# Design review: a minibinder against a Panagrolaimus VWFA domain-containing protein

The target is a VWFA domain-containing protein from Panagrolaimus, or possibly one domain of it: MTFTTDLVQAEKGFRLQYSSAFTSTPCNRDILLVINGLSSLGSQTNFLKELDFIANYLISNWTIGPQQTRVFLSLQVDIDFAIVYPFDYVPTLDILRQTILALTRDAPDVMQNNGTDFESLFRYGTDNTDSDTTFVHREGIEQIEIVFVAQNPIDDQDFYEATEFAHQSRDRYDTKLITIAMGQNIDVKKVGTLSYGEGFYFGADYPNLPSIAADVNKAICKSRVKGCGV

The starting design is an 88-residue minibinder: MDVLEEIVEILERFGFRAEVYKRRDRDGGLILDITVYPDKDSDKPQFFIIIYFDDGNLRRIIIHIPRDTKLEDVREILEELKFLRRRR

Backbone model:
């Protein structure tokens, strides 16, 4: 505290609180960011709210670089199809943000896409980390997967299969899976059982998505704790 | 028609040139790595397509998007590649 410039900051009395430098110390992660582009969103408006949340709230303070946090960006556009921006395609926060914002202008209407099974939201994310040769894992860097969920499981089999894919990523790469349930009709707790645990699942209706950004970022930076005290 | 030939023909209809490489995943599943060039004369790839098969059936299509690739072209290519869903 004796070394902070906020003690010299006569212009604003709240800069120390707002900057939160000690609580926002960068944590380097490899993040698989899975954007939902499927008709289960219910409208293009909801898709645009998802993108706005990501571009303007969730990622706003990320420190992205080849020696820092890296993002593997995946947009699910159909049950079998994804558009992917590997780490090198979005190498800075500015480029990542502009890539996501470009989707607001250029992406086709999500209502033209097929609906999907709940399990497919987790299958494709796991496949990216295991089968895409451009997802090169870094030793000593924790891996995060963030999945945006706009649907409930259709039945118990769908839920079981989704759980198997979530477990594969956790078991193979110690991935911390974060689930973000969007909309009022999603069972946030049931979806959250696929997440890494307490503090790794979230829910909000589309207009209120910005309110969870800080808590999601806290989850990203939590230390690795498998099966206990998360 | 051979599936590889169909894929190349589709990409050629959009004005691209494609080079297809086969590989196998950990479980022996077929993977097609496709390098897509903007025309016959270019040696600089424009984007990449990866197609995953599971036991002969389409499992997944991924398109890696450089920043200068038009999203409209990618969407239309994906629509044409939906014939792969008909494979046994």
């Amino acid at each position: 505290m004796t070394f902070t410039t906020d003690l010299v900051q006569a212009e604003k009395g709240f800069r120390l609180q707002y900057s939160s430098a000690f609580t926002s110390t960068p944590c380097n992660r490899d993040i698989l960011l899975v954007i939902n582009g499927l008709s289960s969103l219910g409208s293009q408006t909801n898709f645009l709210k998802e993108l706005d949340f990501i571009a303007n709230y969730l990622i706003s303070n990320w420190t992205i670089g080849p020696q820092q946090t890296r993002v593997f960006l995946s947009l699910q556009v159909d049950i079998d199809f994804a558009i992917v921006y590997p780490f090198d395609y979005v190498p800075t926060l500015d480029i990542l943000r502009q890539t996501i914002l470009a989707l607001t202008r250029d992406a086709p209407d999500v209502m033209q896409n097929n609906g999907t099974d709940f399990e497919s939201l987790f299958r494709y994310g796991t496949d990216n980390t295991d089968s895409d040769t451009t997802f090169v894992h870094r030793e000593g860097i924790e891996q995060i997967e963030i999945v945006f969920v706009a649907q409930n499981p259709i039945d118990d089999q769908d839920f079981y299969e989704a759980t198997e894919f979530a477990h594969q990523s956790r078991d193979r790469y110690d991935t911390k899976l974060i689930t973000i349930a969007m909309g009022q009709n999603i069972d946030v707790k049931k979806v959250g059982t696929l997440s890494y645990g307490e503090g790794f699942y979230f829910g909000a209706d589309y207009p209120n998505l910005p309110s969870i950004a800080a808590d999601v970022n806290k989850a990203i930076c939590k230390s690795r704790v498998k099966g206990c005290g998360v | 028609m051979d599936v590889l030939e169909e894929i190349v023909e589709i990409l050629e209809r959009f004005g691209f040139r494609a080079e297809v490489y086969k590989r196998r995943d950990r479980d022996g599943g077929l993977i097609l790595d496709i390098t897509v060039y903007p025309d016959k004369d270019s040696d600089k790839p424009q984007f990449f397509i990866i197609i995953y098969f599971d036991d002969g059936n389409l499992r997944r299509i991924i398109i890696h998007i450089p920043r200068d690739t038009k999203l409209e072209d990618v969407r239309e290519i994906l629509e044409e590649l939906k014939f792969l869903r008909r494979r046994r």

The site centres on a target strand running from Phe81 to Tyr85. The binder lays its fourth strand alongside, with Ile61, Ile63 and Ile65 making backbone hydrogen bonds to target Asp80, Ala82 and Val84. The binder's second helix covers target Phe81 and Ile83 and reaches the target acids Asp78, Asp80 and Asp106.

All structures and binding effects here come from prediction, not measurement. Each variant is built on the best design so far, the incumbent, and its edits carry forward only if it is predicted to bind better.

## R59L+R60S

Compared with the incumbent, R59L+R60S is predicted to bind worse. On the binder's fourth strand, Leu59 exchanges a salt bridge to target Asp127 for packing and a backbone hydrogen bond with target Arg123. Binder Ser60 still touches target Tyr124 and hydrogen-bonds to Asp127. Removing both positive charges beside that acid may be the cost.

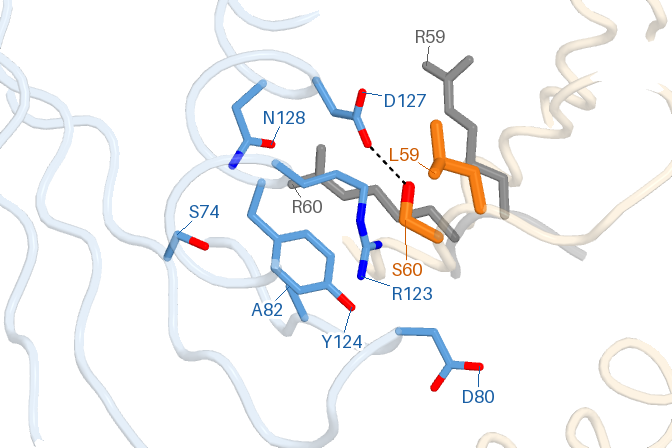
R59L+R60S near target Arg123, Tyr124 and Asp127, with old side chains gray, new ones orange and target residues blue. Throughout, dashed lines are the polar contacts of just the one model drawn; the description keeps to bonds found in a majority of the models.

## Y52H+I63R+P66E

Against the modelled target, Y52H+I63R+P66E performs far worse than the incumbent. Binder His52, on the third strand, hydrogen-bonds to target Ser131, but Glu66 in the binder's loop only grazes target Tyr89, where proline rested. Binder Arg63 keeps its backbone pairing with target Val84 and loses that with Ala82, suggesting that a long, charged side chain disturbs the paired strands.

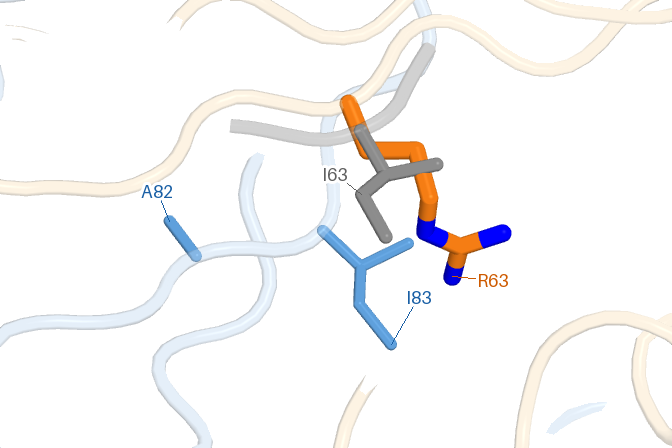
I63R beside target Ala82 and Ile83.

## R60S+H64A

After R60S+H64A, the binder is expected to bind about as before, so the incumbent stays. Binder Ser60 hydrogen-bonds to target Arg123 and Asp127. Further along the binder strand, Ala64 retains contact with target Pro86 but gives up Val84, Tyr89, Asp132 and Thr134. New hydrogen bonds, here and elsewhere, may offset those losses.

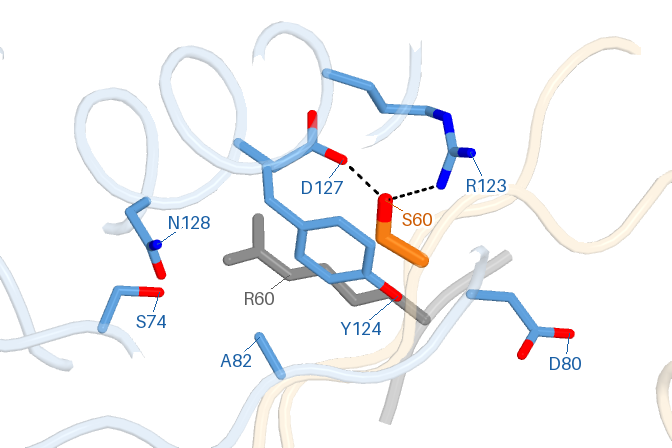
R60S near target Arg123, Tyr124 and Asp127.

## L71K+R75T

In this model, L71K+R75T leaves the binder far worse at binding the target. On the binder's second helix, Lys71 gains a salt bridge to target Asp106 and a hydrogen bond to target Tyr85, while binder Thr75 loses arginine's contact with target Pro108. The polar gains apparently fail to repay the loss of the original side chains.

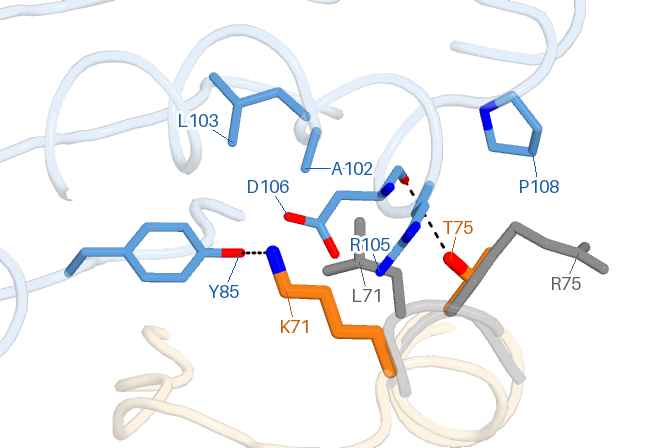
L71K+R75T near target Tyr85, Asp106 and Pro108.

## I50T+I65L+L71K

With I50T+I65L+L71K, the complex is predicted to form less readily. Binder position 50, on the third strand, loses only a marginal contact with target Asp132, and binder Leu65 keeps isoleucine's partners. Binder Lys71 again pairs with target Asp106. The contacts do not explain the decline, although lysine's recurrence makes it a suspect.

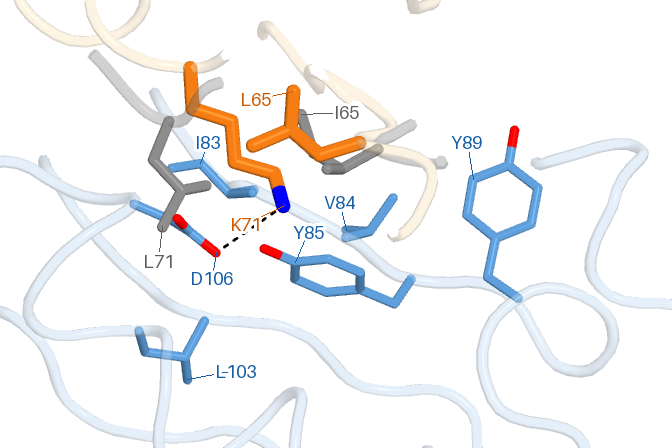
I65L+L71K near target Ile83, Tyr85 and Asp106.

## I50L+R85L

Set against the incumbent, I50L+R85L is computed to bind far worse. Neither new leucine holds a steady target contact. Binder Arg85, on the second helix, had bridged to target Asp78 and Asp80 and leaned on Phe81. Binder Arg86 picks up target Asp80, but seemingly cannot replace its neighbour at this acidic patch.

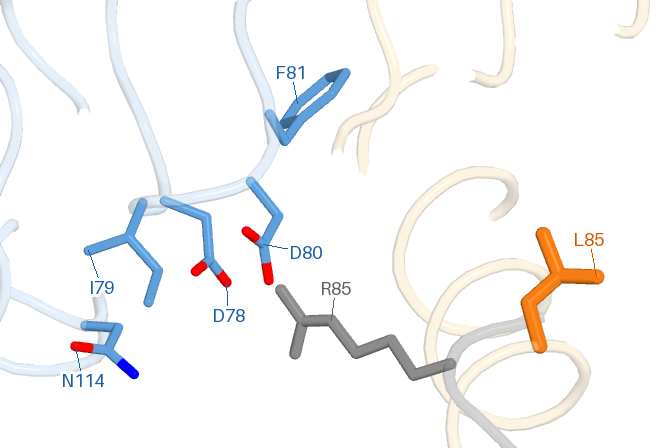
R85L near target Asp78, Asp80 and Phe81.

## I63R+R67N

I63R+R67N performs far worse than the incumbent in prediction, and the binder shifts on the target. Binder Arg63 touches target Ile83 but loses its backbone pairing, and binder Ile61 loses its bond to target Ala82. In the binder's loop, Asn67 lets go of target Ile95. Arginine at binder position 63 again accompanies frayed strand pairing, a plausible cause.

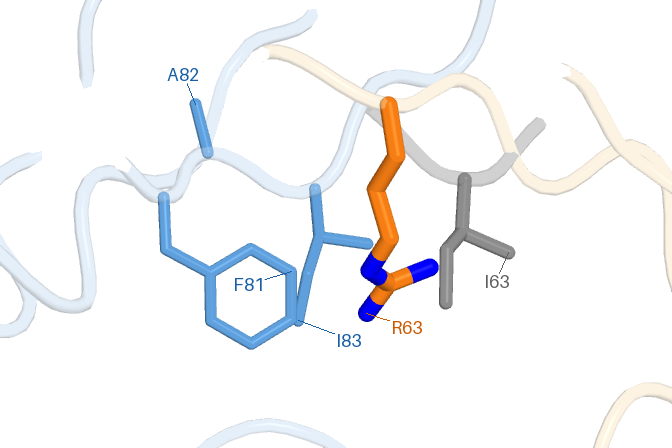
I63R beside target Phe81, Ala82 and Ile83.

## R23W+K82E

After R23W+K82E, the binder is expected to bind much more loosely. Trp23, on the binder's first strand, settles against target Ser131. On the binder's second helix, Glu82 replaces a salt bridge to target Asp78 with a nearby like charge. Repulsion is the likely problem, though the edits are not separated.

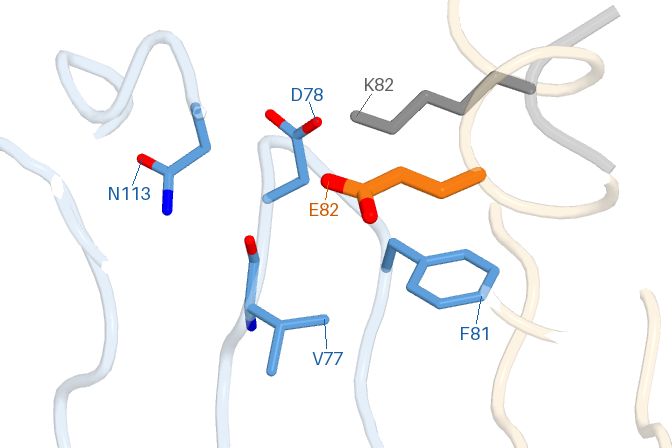
K82E near target Asp78 and Phe81, with the old binder overlaid on the new pose.

## L58A+R67Y

As modelled, L58A+R67Y makes binding far worse. Ala58, on the binder's fourth strand, no longer reaches target Asp80, and binder Tyr67 loses target Ile95 without finding another partner. The salt bridge from binder Arg85 to target Asp80 also disappears. Loosening both ends of the paired strand could account for the result.

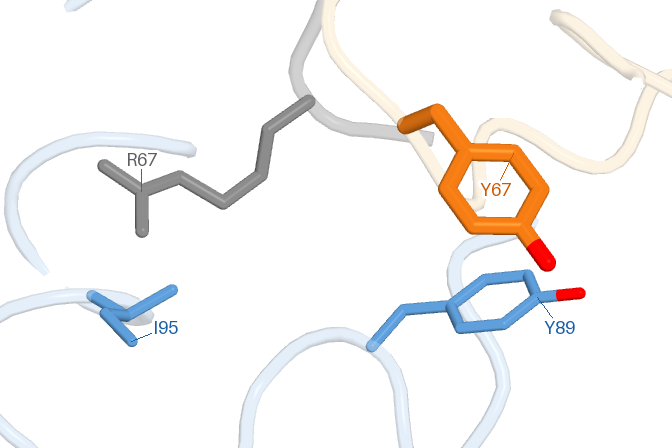
R67Y near target Tyr89 and Ile95.

## H64F+L78I

If the binder takes H64F+L78I, its complex is expected to form less readily. Binder Phe64 keeps target Val84, Pro86 and Thr134 and adds Phe72, but loses Tyr89 and the hydrogen bond to Asp132. Binder Ile78 meets target Phe81 as leucine did. The cost could lie in a nonpolar ring beside an acid, or in a beta-branched residue within a helix.

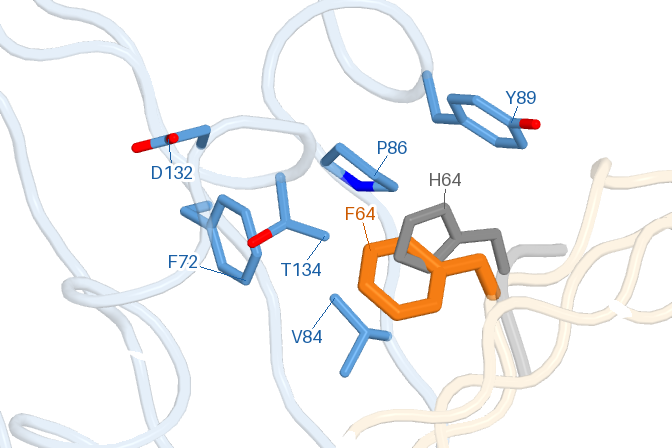
H64F among target Phe72, Val84, Pro86 and Asp132.

## Y52S+L71N+R85Y

Measured only by prediction against the incumbent, Y52S+L71N+R85Y binds far worse. Binder Ser52 merely brushes target Ser131, and binder Asn71 loses target Asp106. Binder Tyr85 keeps none of arginine's contacts with target Asp78, Asp80 and Phe81. Every edit removes contact, so each may contribute.

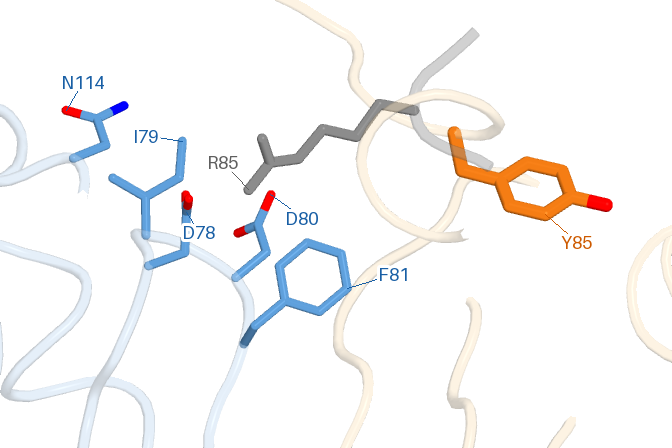
R85Y near target Asp78, Asp80 and Phe81.

## I63V+L71F+K82E

Against the modelled target, I63V+L71F+K82E fares far worse than the incumbent. Binder Val63 preserves the strand pairing, and binder Phe71 spreads over target Ile83, Asp106, Ala107 and Pro108. Binder Glu82, however, again faces target Asp78, and that repulsion probably outweighs the added packing.

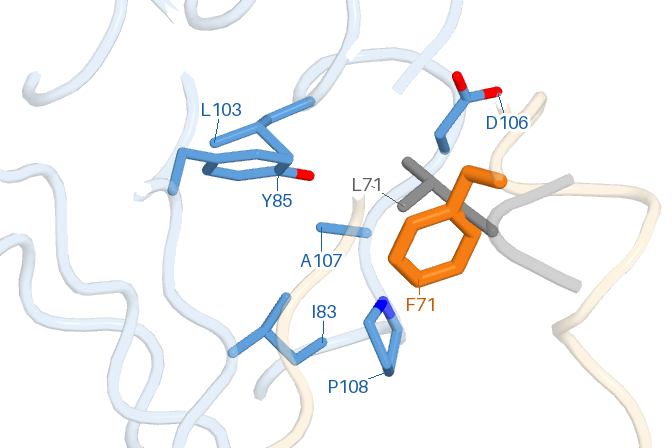
L71F near target Ile83, Asp106, Ala107 and Pro108.

## R60E+L71F+L78D

After R60E+L71F+L78D, predicted binding is far looser. No reliable bound arrangement emerges, so only the old contacts offer clues. Binder Glu60 would put an acid beside target Asp127, and binder Asp78 would press a charge against target Phe81. Either could be damaging.

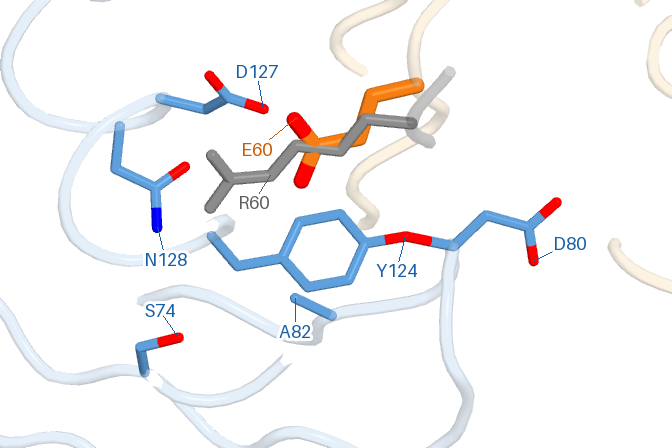
R60E with target Asp80, Tyr124 and Asp127.

## I50R+R60G+K82R

In this model, I50R+R60G+K82R leaves the binder far worse at binding. Binder Arg50 gains contacts with target Ser131 and Asp132, and binder Arg82 preserves the salt bridge to target Asp78. Binder Gly60 gives up arginine's packing against target Tyr124 and Asp127. Glycine also favors strands poorly, making it a likely culprit, though not an isolated one.

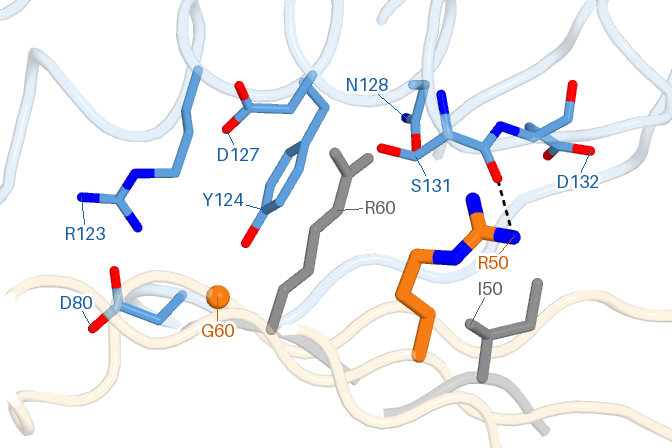
I50R+R60G near target Tyr124, Asp127, Ser131 and Asp132.

## R59Y+K82R

With R59Y+K82R, the complex is predicted to form more readily, and this variant becomes the incumbent. Binder Tyr59 trades the salt bridge with target Asp127 for packing against target Asp80 and Arg123, hydrogen-bonding to the latter. Binder Arg82 keeps target Asp78 and Phe81 and adds a hydrogen bond to Asn113, as its broad guanidinium group allows. Either edit may supply the gain; the preceding variant shows that K82R does not guarantee one.

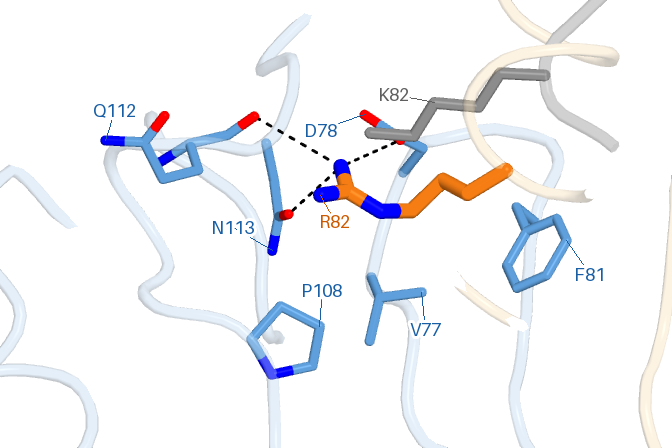
K82R near target Asp78, Phe81 and Asn113, with the old binder overlaid on the new pose.

## D54N+D68A+E72Q

Compared with the new incumbent, D54N+D68A+E72Q is predicted to bind far worse. Binder Gln72 removes a like charge near target Asp106, and binder loop position 68 has no lasting contact either way. On the binder's third strand, Asn54 loses a salt bridge to target Arg123, which binder Tyr59 also releases. Binder Asp54 may help hold that arginine in place.

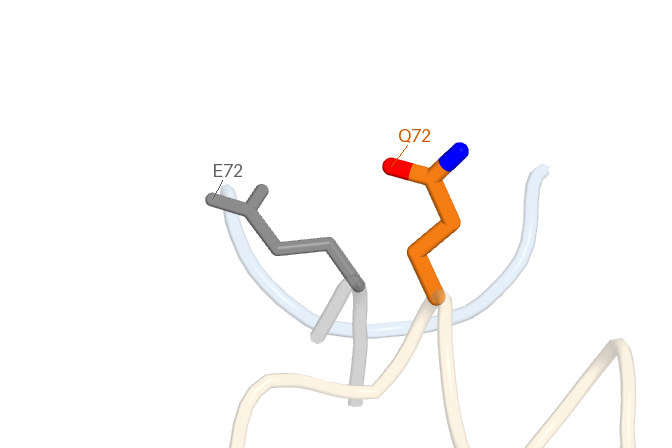
E72Q, with the old binder overlaid on the new pose and no target residue close enough to draw.

## D27N+I65V+L78A

In prediction, D27N+I65V+L78A performs better than the incumbent and replaces it. Binder loop position 27 still lacks a steady partner, and binder Val65 keeps the backbone bond to target Val84 and contact with Tyr85. Binder Ala78 only skims target Phe81 and Ile83, as leucine did in the previous incumbent. Elsewhere, binder Ile63 and Val74 gain contact with target Ile83. Smaller side chains may let the surfaces settle together, but the edited residues' own contacts explain little.

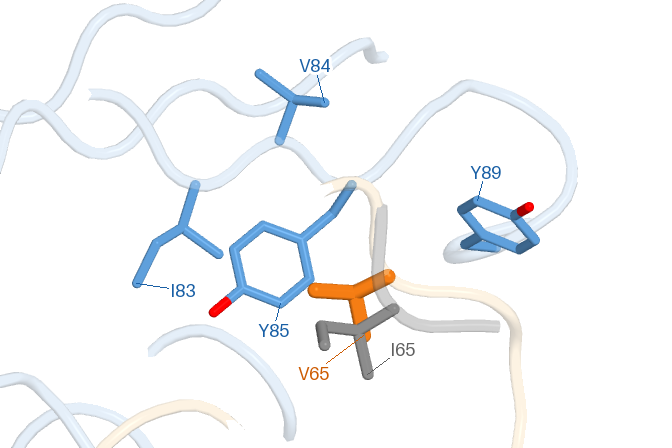
I65V beside target Ile83, Val84 and Tyr85.

## The resulting design

The best design carries D27N+R59Y+I65V+L78A+K82R: MDVLEEIVEILERFGFRAEVYKRRDRNGGLILDITVYPDKDSDKPQFFIIIYFDDGNLYRIIIHVPRDTKLEDVREIAEELRFLRRRR

It is predicted to bind better than the starting design, with a confidently modelled interface.

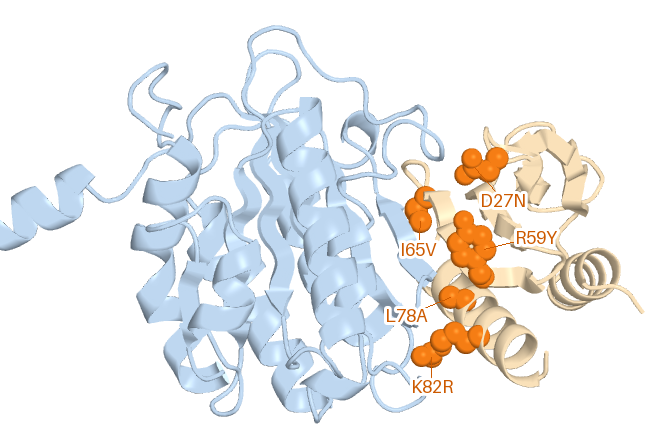
The final complex, with the target pale blue, the binder pale orange and side chains that differ from the start as orange spheres.

## What this target wants

Because every variant combines edits, preferences at single positions are inferences. The predictions favor a binder strand paired with target Asp80, Ala82 and Val84, carrying beta-branched hydrophobic residues at binder positions 61, 63 and 65. Binder Ile62 and His64 cover target Val84, while binder Pro66 and Arg67 meet target Tyr89.

On the binder's helix, they favor arginines at 82 and 85, facing the acidic patch around target Asp78 and Asp80, and Leu71 and Arg75 along target Asp106 to Pro108. Alanine suffices at binder position 78. Near target Arg123 and Asp127, they favor keeping binder Asp54 and Arg60, though serine at 60 is tolerated in one combination. Binder Tyr59 arrives with an improvement but is not among the final model's main contacts.

The predictions argue against acids at binder positions 60, 78 and 82, glycine at 60, arginine at 63, lysine or asparagine at 71, and removing the charge at 54 or 85. Extra contacts elsewhere do not appear to rescue broken strand pairing or mismatched charge.